# Shaping a minibinder for a DUF1367 protein

The target is a DUF1367 family protein from Comamonas, possibly just one domain of it.

Target sequence: MAGIQIVRNPSVQASPADRDVAMRVLLGHIDGLGEDNRKSWRRFLRRLLALEPGGIVEINTKQARLGWYHRKHMALELAFFNTQDKFPQFDRFRDWLKLGAGHVDWVPTINGMVPLPKSTSYSSMEQGEMERFHGHFVDFMRTDYAGTTLWPHLSQTQRIDMVEGILGGFDE

The starting binder has 65 residues, with two helices facing the target.

Starting sequence: KKLSEEEKAEEFDDLKKMFRRFAKAALKKFEETPDPEDYDKVRKKLRERGKELRKIFREVMKELR

Modelled complex:
Amino acid sequence: MAGIQIVRNPSVQASPADRDVAMRVLLGHIDGLGEDNRKSWRRFLRRLLALEPGGIVEINTKQARLGWYHRKHMALELAFFNTQDKFPQFDRFRDWLKLGAGHVDWVPTINGMVPLPKSTSYSSMEQGEMERFHGHFVDFMRTDYAGTTLWPHLSQTQRIDMVEGILGGFDE
Amino acid sequence: KKLSEEEKAEEFDDLKKMFRRFAKAALKKFEETPDPEDYDKVRKKLRERGKELRKIFREVMKELR
Repeated sequence: MAGIQIVRNPSVQASPADRDVAMRVLLGHIDGLGEDNRKSWRRFLRRLLALEPGGIVEINTKQARLGWYHRKHMALELAFFNTQDKFPQFDRFRDWLKLGAGHVDWVPTINGMVPLPKSTSYSSMEQGEMERFHGHFVDFMRTDYAGTTLWPHLSQTQRIDMVEGILGGFDE
Repeated sequence: KKLSEEEKAEEFDDLKKMFRRFAKAALKKFEETPDPEDYDKVRKKLRERGKELRKIFREVMKELR
């Protein structure tokens, strides 16, 4: 997605009172999601309204579906966790998923490179990274290894049915 | 108290539907949470709700052998 370049019109002056009204009206309709984003949004708007005549700002936006992908992924993680007893602790299950999906940092040790699970928090991932991780997670859950690990007492057909049955409620 | 193959298939099908419904309910709960910083709290609550599903899963697995 290309950035949007905007410019302060050099032929227009706005009084401090006009800027205050514009800020109040805009924040009444659009504000940051959560405290940190509210601070960042308000700081950006103050800078935008304080541009010198002819000043240029480039705006880049993330894709609209990042929040949906993250929420979908969290819901699926919980659903799969509840289907198995191999990993009784949720954090161990998530680490196993991350390793299987390749969502890791490689760290040098005395015994060579070792993978460590990375964060999947909403604030730590851009849209493309979340889409790739989710895709790899789905691929990992479809492997014979994952099915054998989680459901050793199910047949191959039942393992496939379990995975597809849970995933089937989601378009992507 | 052995189940027929048809009864086992029905039990397994019901189990799959139960987990799919849980996944959809979890998604809806996250969608209803406006602040992403609250997602860990919501996730913990959903894990507690999932404990009953895990009990049902164990019971069904005993019946499926």

The target's site is mostly helical, running from around Arg71 past Leu78 to Phe90, and from Gln158 to Phe170, with loops alongside. All structures and binding changes here are computed, and none is confirmed by measurement.

Each round alters the template, the best design so far, which changes only when a variant beats it. Replaced residues are the binder's, and the partners they touch are the target's.

## Round 1: R47L

Arg47, in the second helix, lies against Leu78 and Phe90. Would you rate R47L positive, negative or null for predicted affinity?

Strongly positive, most likely, and it enters the template. Leu47 keeps both partners and adds Phe81. This oily patch probably prefers a nonpolar side chain to a charged one.

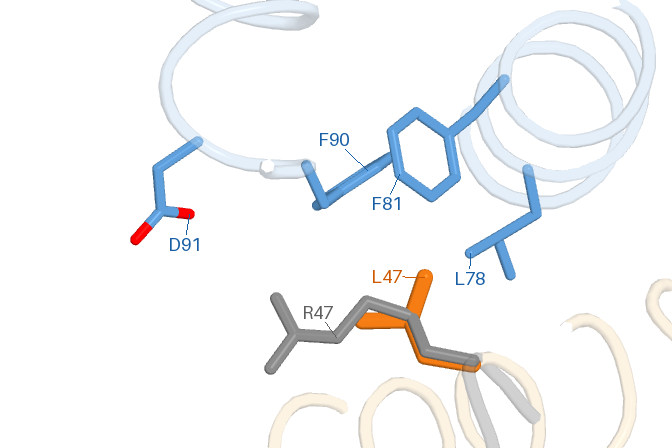
R47L beside target Leu78, Phe81 and Phe90, with the old side chain gray, the new one orange and target residues blue. Throughout, dashed lines are the polar contacts of just the one model drawn; only those that persist from model to model count as bonds in the text.

## Round 2: K24E, F30W, E31V, L46V

Lys24 touches Gly169, Phe30 covers Arg71, Met74 and Leu78, Glu31 grazes Arg71, and Leu46 meets Leu78. Are these replacements harmful or helpful in the model?

Very harmful, apparently. No reliable bound arrangement emerges. Tryptophan may be too bulky, but any of the four could contribute.

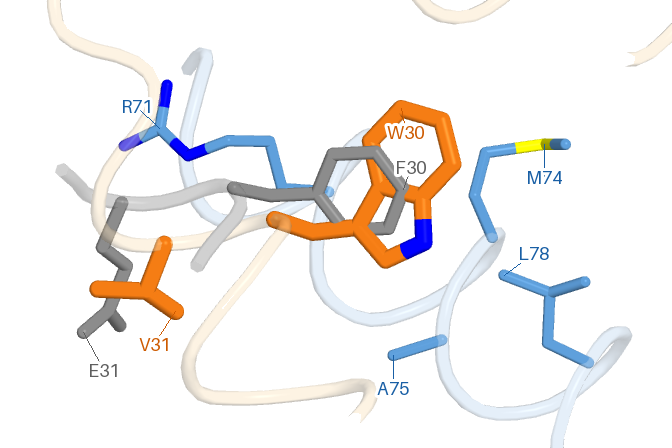
F30W and E31V near target Arg71, Met74 and Leu78.

## Round 3: R20D, A23I, Y39D, R43P

Arg20 hydrogen-bonds to Gly165's backbone, Ala23 meets Phe170, Tyr39 engages Arg71 and Met74, and Arg43 touches Leu78 and Phe90. Assuming this variant were built, would it be expected to outbind the template?

Probably not; it would fall far short. The model cannot place it with confidence. Shortened side chains, crowding at 23 or a helix-breaking proline could each be responsible.

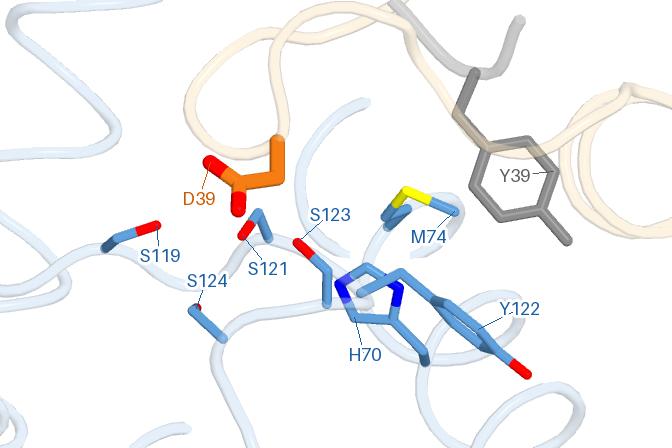
Y39D, overlaid on the template's pose, near target His70, Met74 and Tyr122.

## Round 4: F30Y, P34D

Phe30 covers Arg71, Met74 and Leu78, while Pro34, in the binder's loop, brushes Leu33. How does this pair rate for predicted affinity?

Negative, most likely. Tyr30 keeps the same partners, but Asp34 finds no lasting one, and binder Asp35 loses Leu33. A disturbed loop is a plausible, unproven cause.

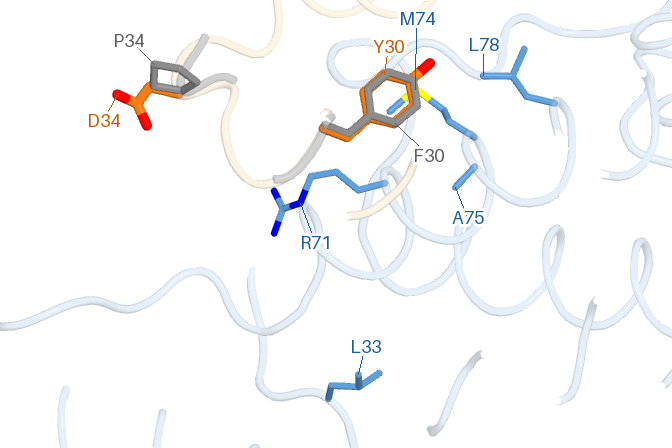
F30Y and P34D with target Leu33, Arg71, Met74 and Leu78.

## Round 5: L27F, F30Y, R54K, F57Y

Leu27 touches Arg71 and Phe170, next to Phe30's patch. Arg54 bonds to the backbone of Phe81 and Gln84 and pairs with Asp85, while Phe57 meets Thr83, Gln84 and Trp151. Is this set predicted to harm or help?

It helps, apparently, and all four join the template. Phe27 additionally reaches Trp68 and Lys72, and Tyr30 keeps its partners. Lys54 retains the Gln84 bond without the salt bridge, and Tyr57 bonds to Thr83's backbone. Broader aromatic coverage may contribute, though no replacement can be credited alone.

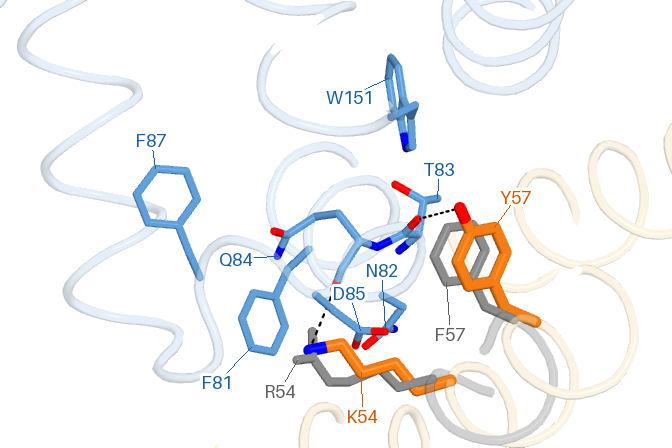
R54K and F57Y near target Phe81, Thr83, Gln84 and Asp85.

## Round 6: K16I

Lys16, in the first helix, rests against Asp161 and Met162. If built, would K16I be expected to beat the template?

Probably not; it would trail badly. No trustworthy complex appears, so contacts cannot explain the loss. Branched isoleucine may fit poorly among its present neighbours.

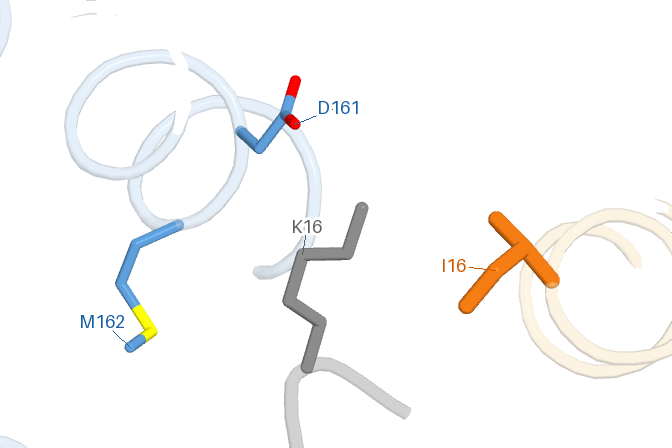
K16I, overlaid on the template's pose, beside target Asp161 and Met162.

## Round 7: K16W, F22W

Lys16 borders Asp161 and Met162, and Phe22 lies over Leu78 and Ala79. Is the predicted effect of two tryptophans positive, negative or null?

Strongly negative, most likely. The binder's placement is again uncertain, and either large ring might overfill its space.

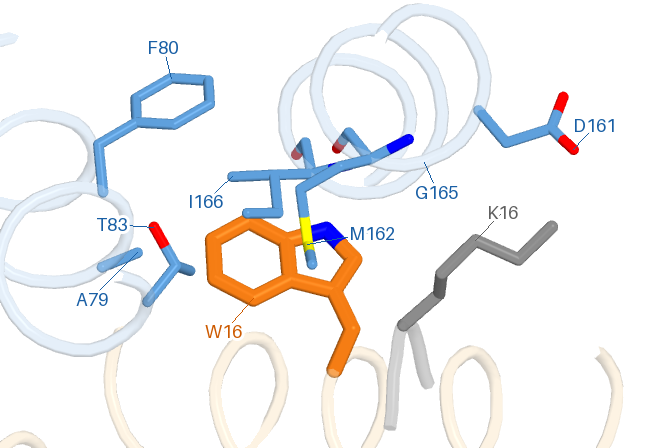
K16W, overlaid on the template's pose, near target Asp161, Met162 and Ile166.

## Round 8: K24L, F27Y

Lys24 touches Gly169, and Phe27 sits among Trp68, Arg71, Lys72 and Phe170. Are these replacements harmful or helpful to modelled binding?

Neither, apparently, so the template stands. Leu24 adds Phe170, and Tyr27 keeps the ring's partners, suggesting there is room for a hydroxyl.

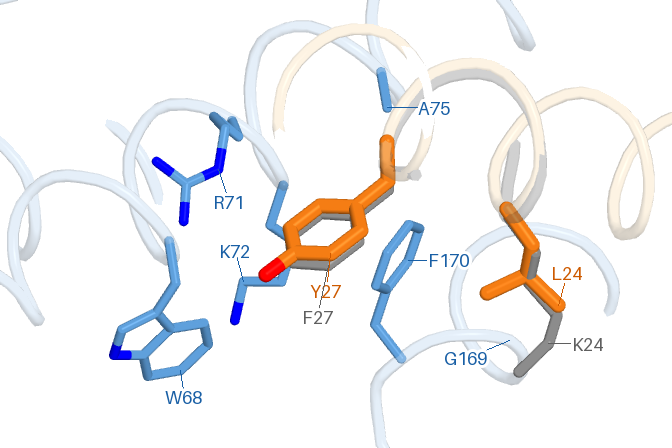
F27Y and K24L near target Trp68, Arg71, Gly169 and Phe170.

## Round 9: F22H, K54L

Phe22 covers Leu78 and Ala79, while Lys54 lies along Phe81 and Asn82 and bonds to Gln84's backbone. Would this variant be expected to bind better than the template?

Probably not; it would be far weaker. His22 bonds to Asn82 but leaves Ala79, Leu54 touches only Thr83, and binder Tyr57 loses Thr83. A polar ring on an oily patch and the loss of hydrogen-bond donation at 54 may both cost something.

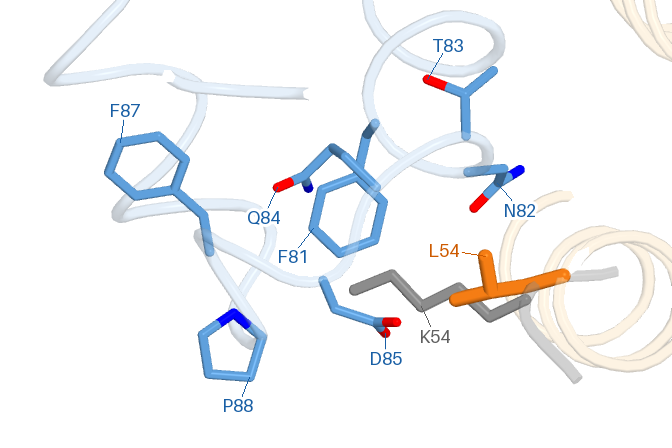
K54L near target Phe81, Asn82, Thr83 and Gln84.

## Round 10: F22W, E31D

Phe22 rests on Leu78 and Ala79, and Glu31 only skims Arg71. How would you rate this pair for predicted affinity?

Strongly negative, most likely. Trp22 keeps both partners and Asp31 forms a salt bridge with Arg71, so the contacts do not explain it. Every variant changing Phe22 has fared badly, hinting at a snug fit, though none changes it alone.

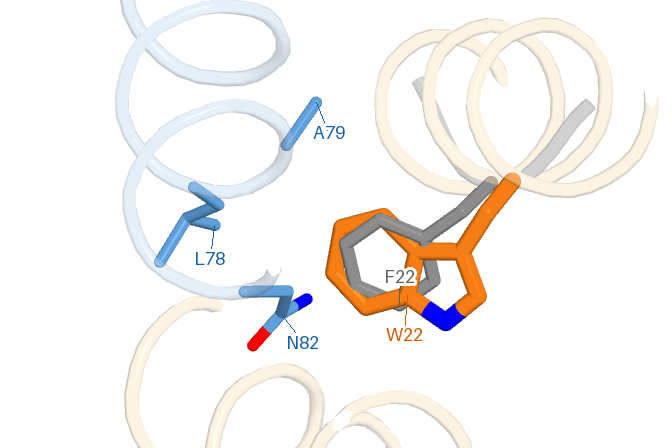
F22W beside target Leu78, Ala79 and Asn82.

## Round 11: R43E

Arg43 touches Leu78 and Phe90, close to the like-charged Arg94. Is reversing its charge predicted to be harmful or helpful?

Neither, apparently. Glu43 forms a salt bridge with Arg94 but leaves Leu78 and approaches Asp91, perhaps swapping one repulsion for another.

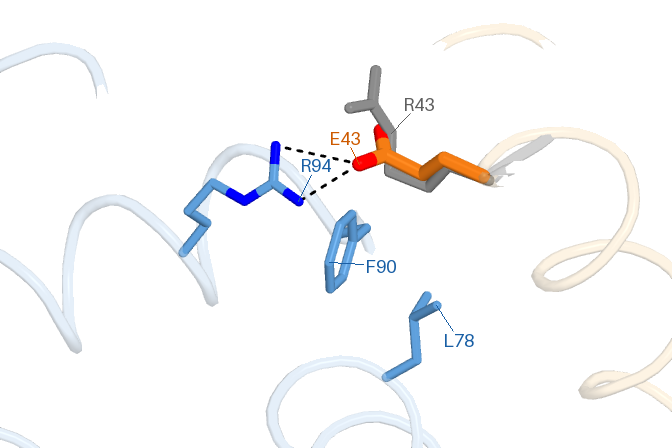
R43E near target Leu78, Phe90 and Arg94.

## Round 12: K24L

Lys24 touches only Gly169. Assuming K24L were built alone, would it be expected to outbind the template?

Probably not; they'd be even. Leu24 again reaches Phe170, to no evident benefit. Read alongside round 8, this suggests F27Y is also roughly neutral.

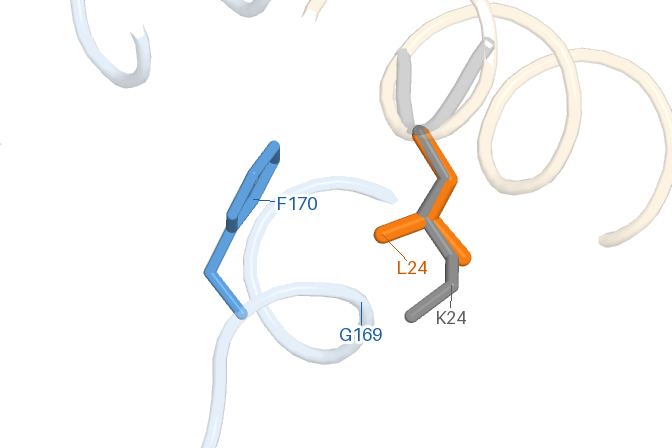
K24L beside target Gly169 and Phe170.

## Round 13: R20Y, Y39I

Arg20 bonds to Gly165's backbone and lies across Gly168 and Gly169, while Tyr39 meets Arg71, Met74 and Tyr122. Is the pair positive, negative or null for predicted affinity?

Strongly negative, most likely. Tyr20 keeps only Gly169, Ile39 touches Leu66 and Met74, and binder Pro36 loses Tyr122. Glycines leave backbone accessible, which probably suits arginine's long reach, but either replacement could be responsible.

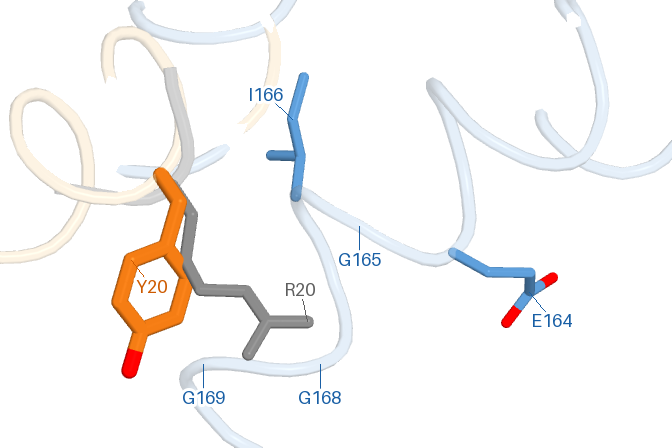
R20Y near target Gly165, Gly168 and Gly169.

## Round 14: K16I, F19A

Lys16 borders Asp161 and Met162, and Phe19, one helical turn away, contacts Asn82, Thr83 and Ile166. Does the model find this pair harmful or helpful?

Helpful, apparently, and both enter the template. Ile16 adds Gly165, Ala19 keeps Ile166, and binder Leu53 now meets Asn82 and Thr83. Since K16I alone fares so badly in round 6, shrinking residue 19 probably makes room for it or lets the helices settle differently. F19A is not tested alone.

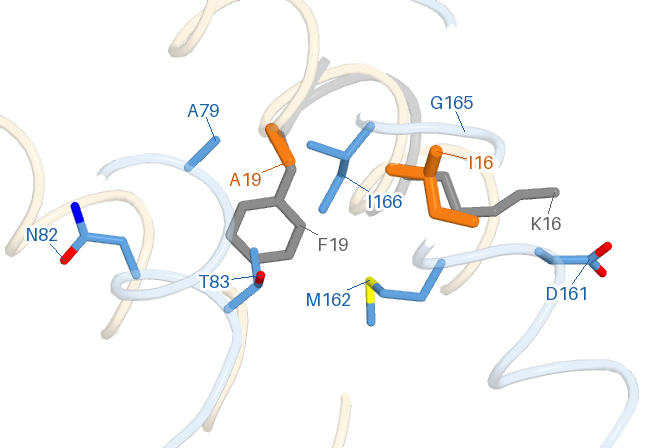
F19A and K16I near target Asn82, Thr83, Met162 and Ile166.

## Round 15: I16K, E31Y, P36I, K54M

Ile16 contacts Asp161, Met162 and Gly165, Glu31 skims Arg71, Pro36 meets Leu33 and Tyr122, and Lys54 bonds to the backbone of Phe81 and Gln84. Would this variant be expected to beat the template?

Probably not; it would fall short. Lys16 pairs with Asp161 and Tyr31 touches Arg71, but Ile36 shifts to Ser123 and Met54 cannot make the backbone bonds. Those losses may outweigh the gains.

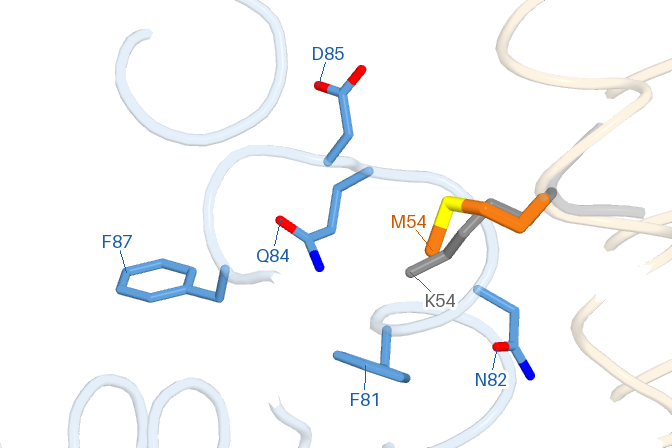
K54M near target Phe81, Asn82 and Gln84.

## Round 16: L46V, M61W

Leu46 touches Leu78, and Met61 lies against His153 and Leu154. How do these replacements rate for predicted affinity?

Negative, most likely. Val46 still meets Leu78, while Trp61 bonds to His153 and leaves Leu154. Valine's weaker helix preference or tryptophan's bulk could be the cause.

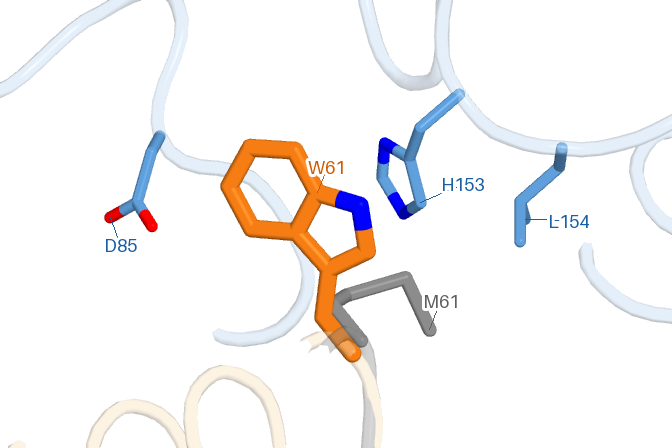
M61W near target His153 and Leu154.

## Round 17: L47V

Leu47 contacts Leu78, Phe81 and Phe90. Is valine here predicted to be harmful or helpful?

Neither, apparently, although Val47 keeps only Phe90. Round 1's gain may therefore owe more to removing arginine than to reaching Phe81.

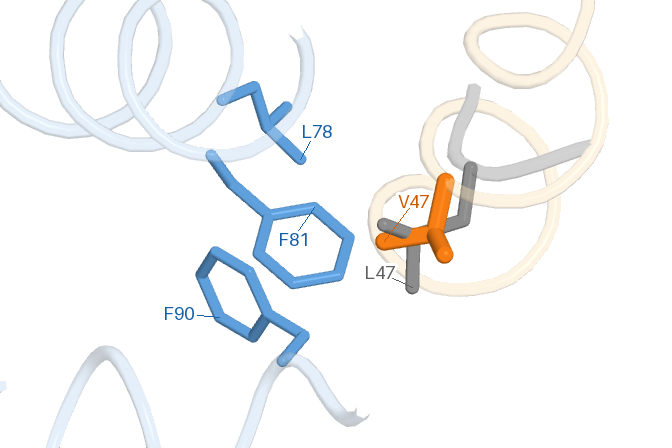
L47V near target Leu78, Phe81 and Phe90.

## Round 18: M61H

Met61, near the binder's end, meets His153 and Leu154. If built, would M61H be expected to outbind the template?

Probably not; they'd be about level. His61 gains a hydrogen bond to His153 but loses Leu154, and the two may offset each other.

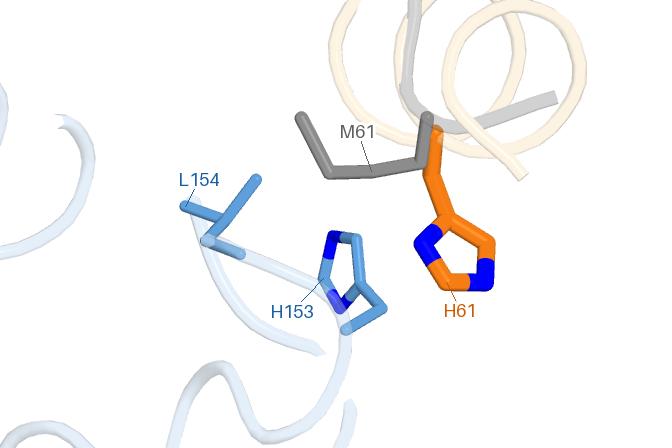
M61H beside target His153 and Leu154.

## Round 19: M61L

Met61 still rests against His153 and Leu154. Is M61L positive, negative or null for predicted affinity?

Null, most likely. Leu61 only brushes those residues, suggesting that this position contributes little.

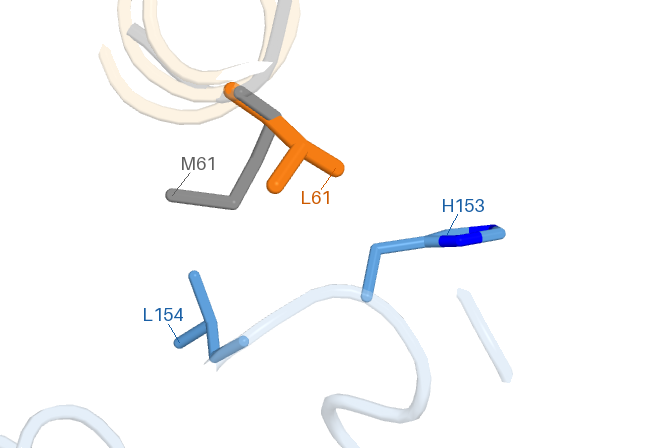
M61L beside target His153 and Leu154.

## What the target favors

The best design is the template from round 14, carrying K16I, F19A, L27F, F30Y, R47L, R54K and F57Y. It is predicted to bind far better than the start, with a confidently modelled interface.

Final sequence: KKLSEEEKAEEFDDLIKMARRFAKAAFKKYEETPDPEDYDKVRKKLLERGKELKKIYREVMKELR

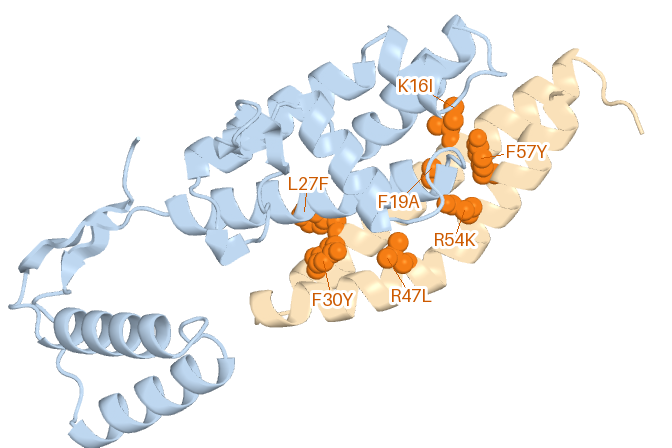
The final complex, with the target pale blue, the binder pale orange and side chains that differ from the start as orange spheres.

The predictions favor nonpolar coverage around the target's Leu78, Phe81 and Phe90. The clearest evidence is at binder position 47, where leucine or valine serves. Binder Phe22, Tyr30 and Leu46 also cover Leu78, and phenylalanine or tyrosine at 27 fits between the target's Trp68 and Phe170. Near the target's Met162 and Ile166, binder Ile16 is favored when paired with a small Ala19.

Binder Arg20 and lysine or arginine at 54 reach the target's backbone and appear worth keeping, as does binder Tyr39, though that evidence comes from combined replacements. Binder positions 24, 43 and 61 tolerate some variation. The predictions discourage Ile16 beside Phe19, and every variant adding tryptophan fares worse. A new salt bridge or hydrogen bond is not by itself a sign of better predicted binding.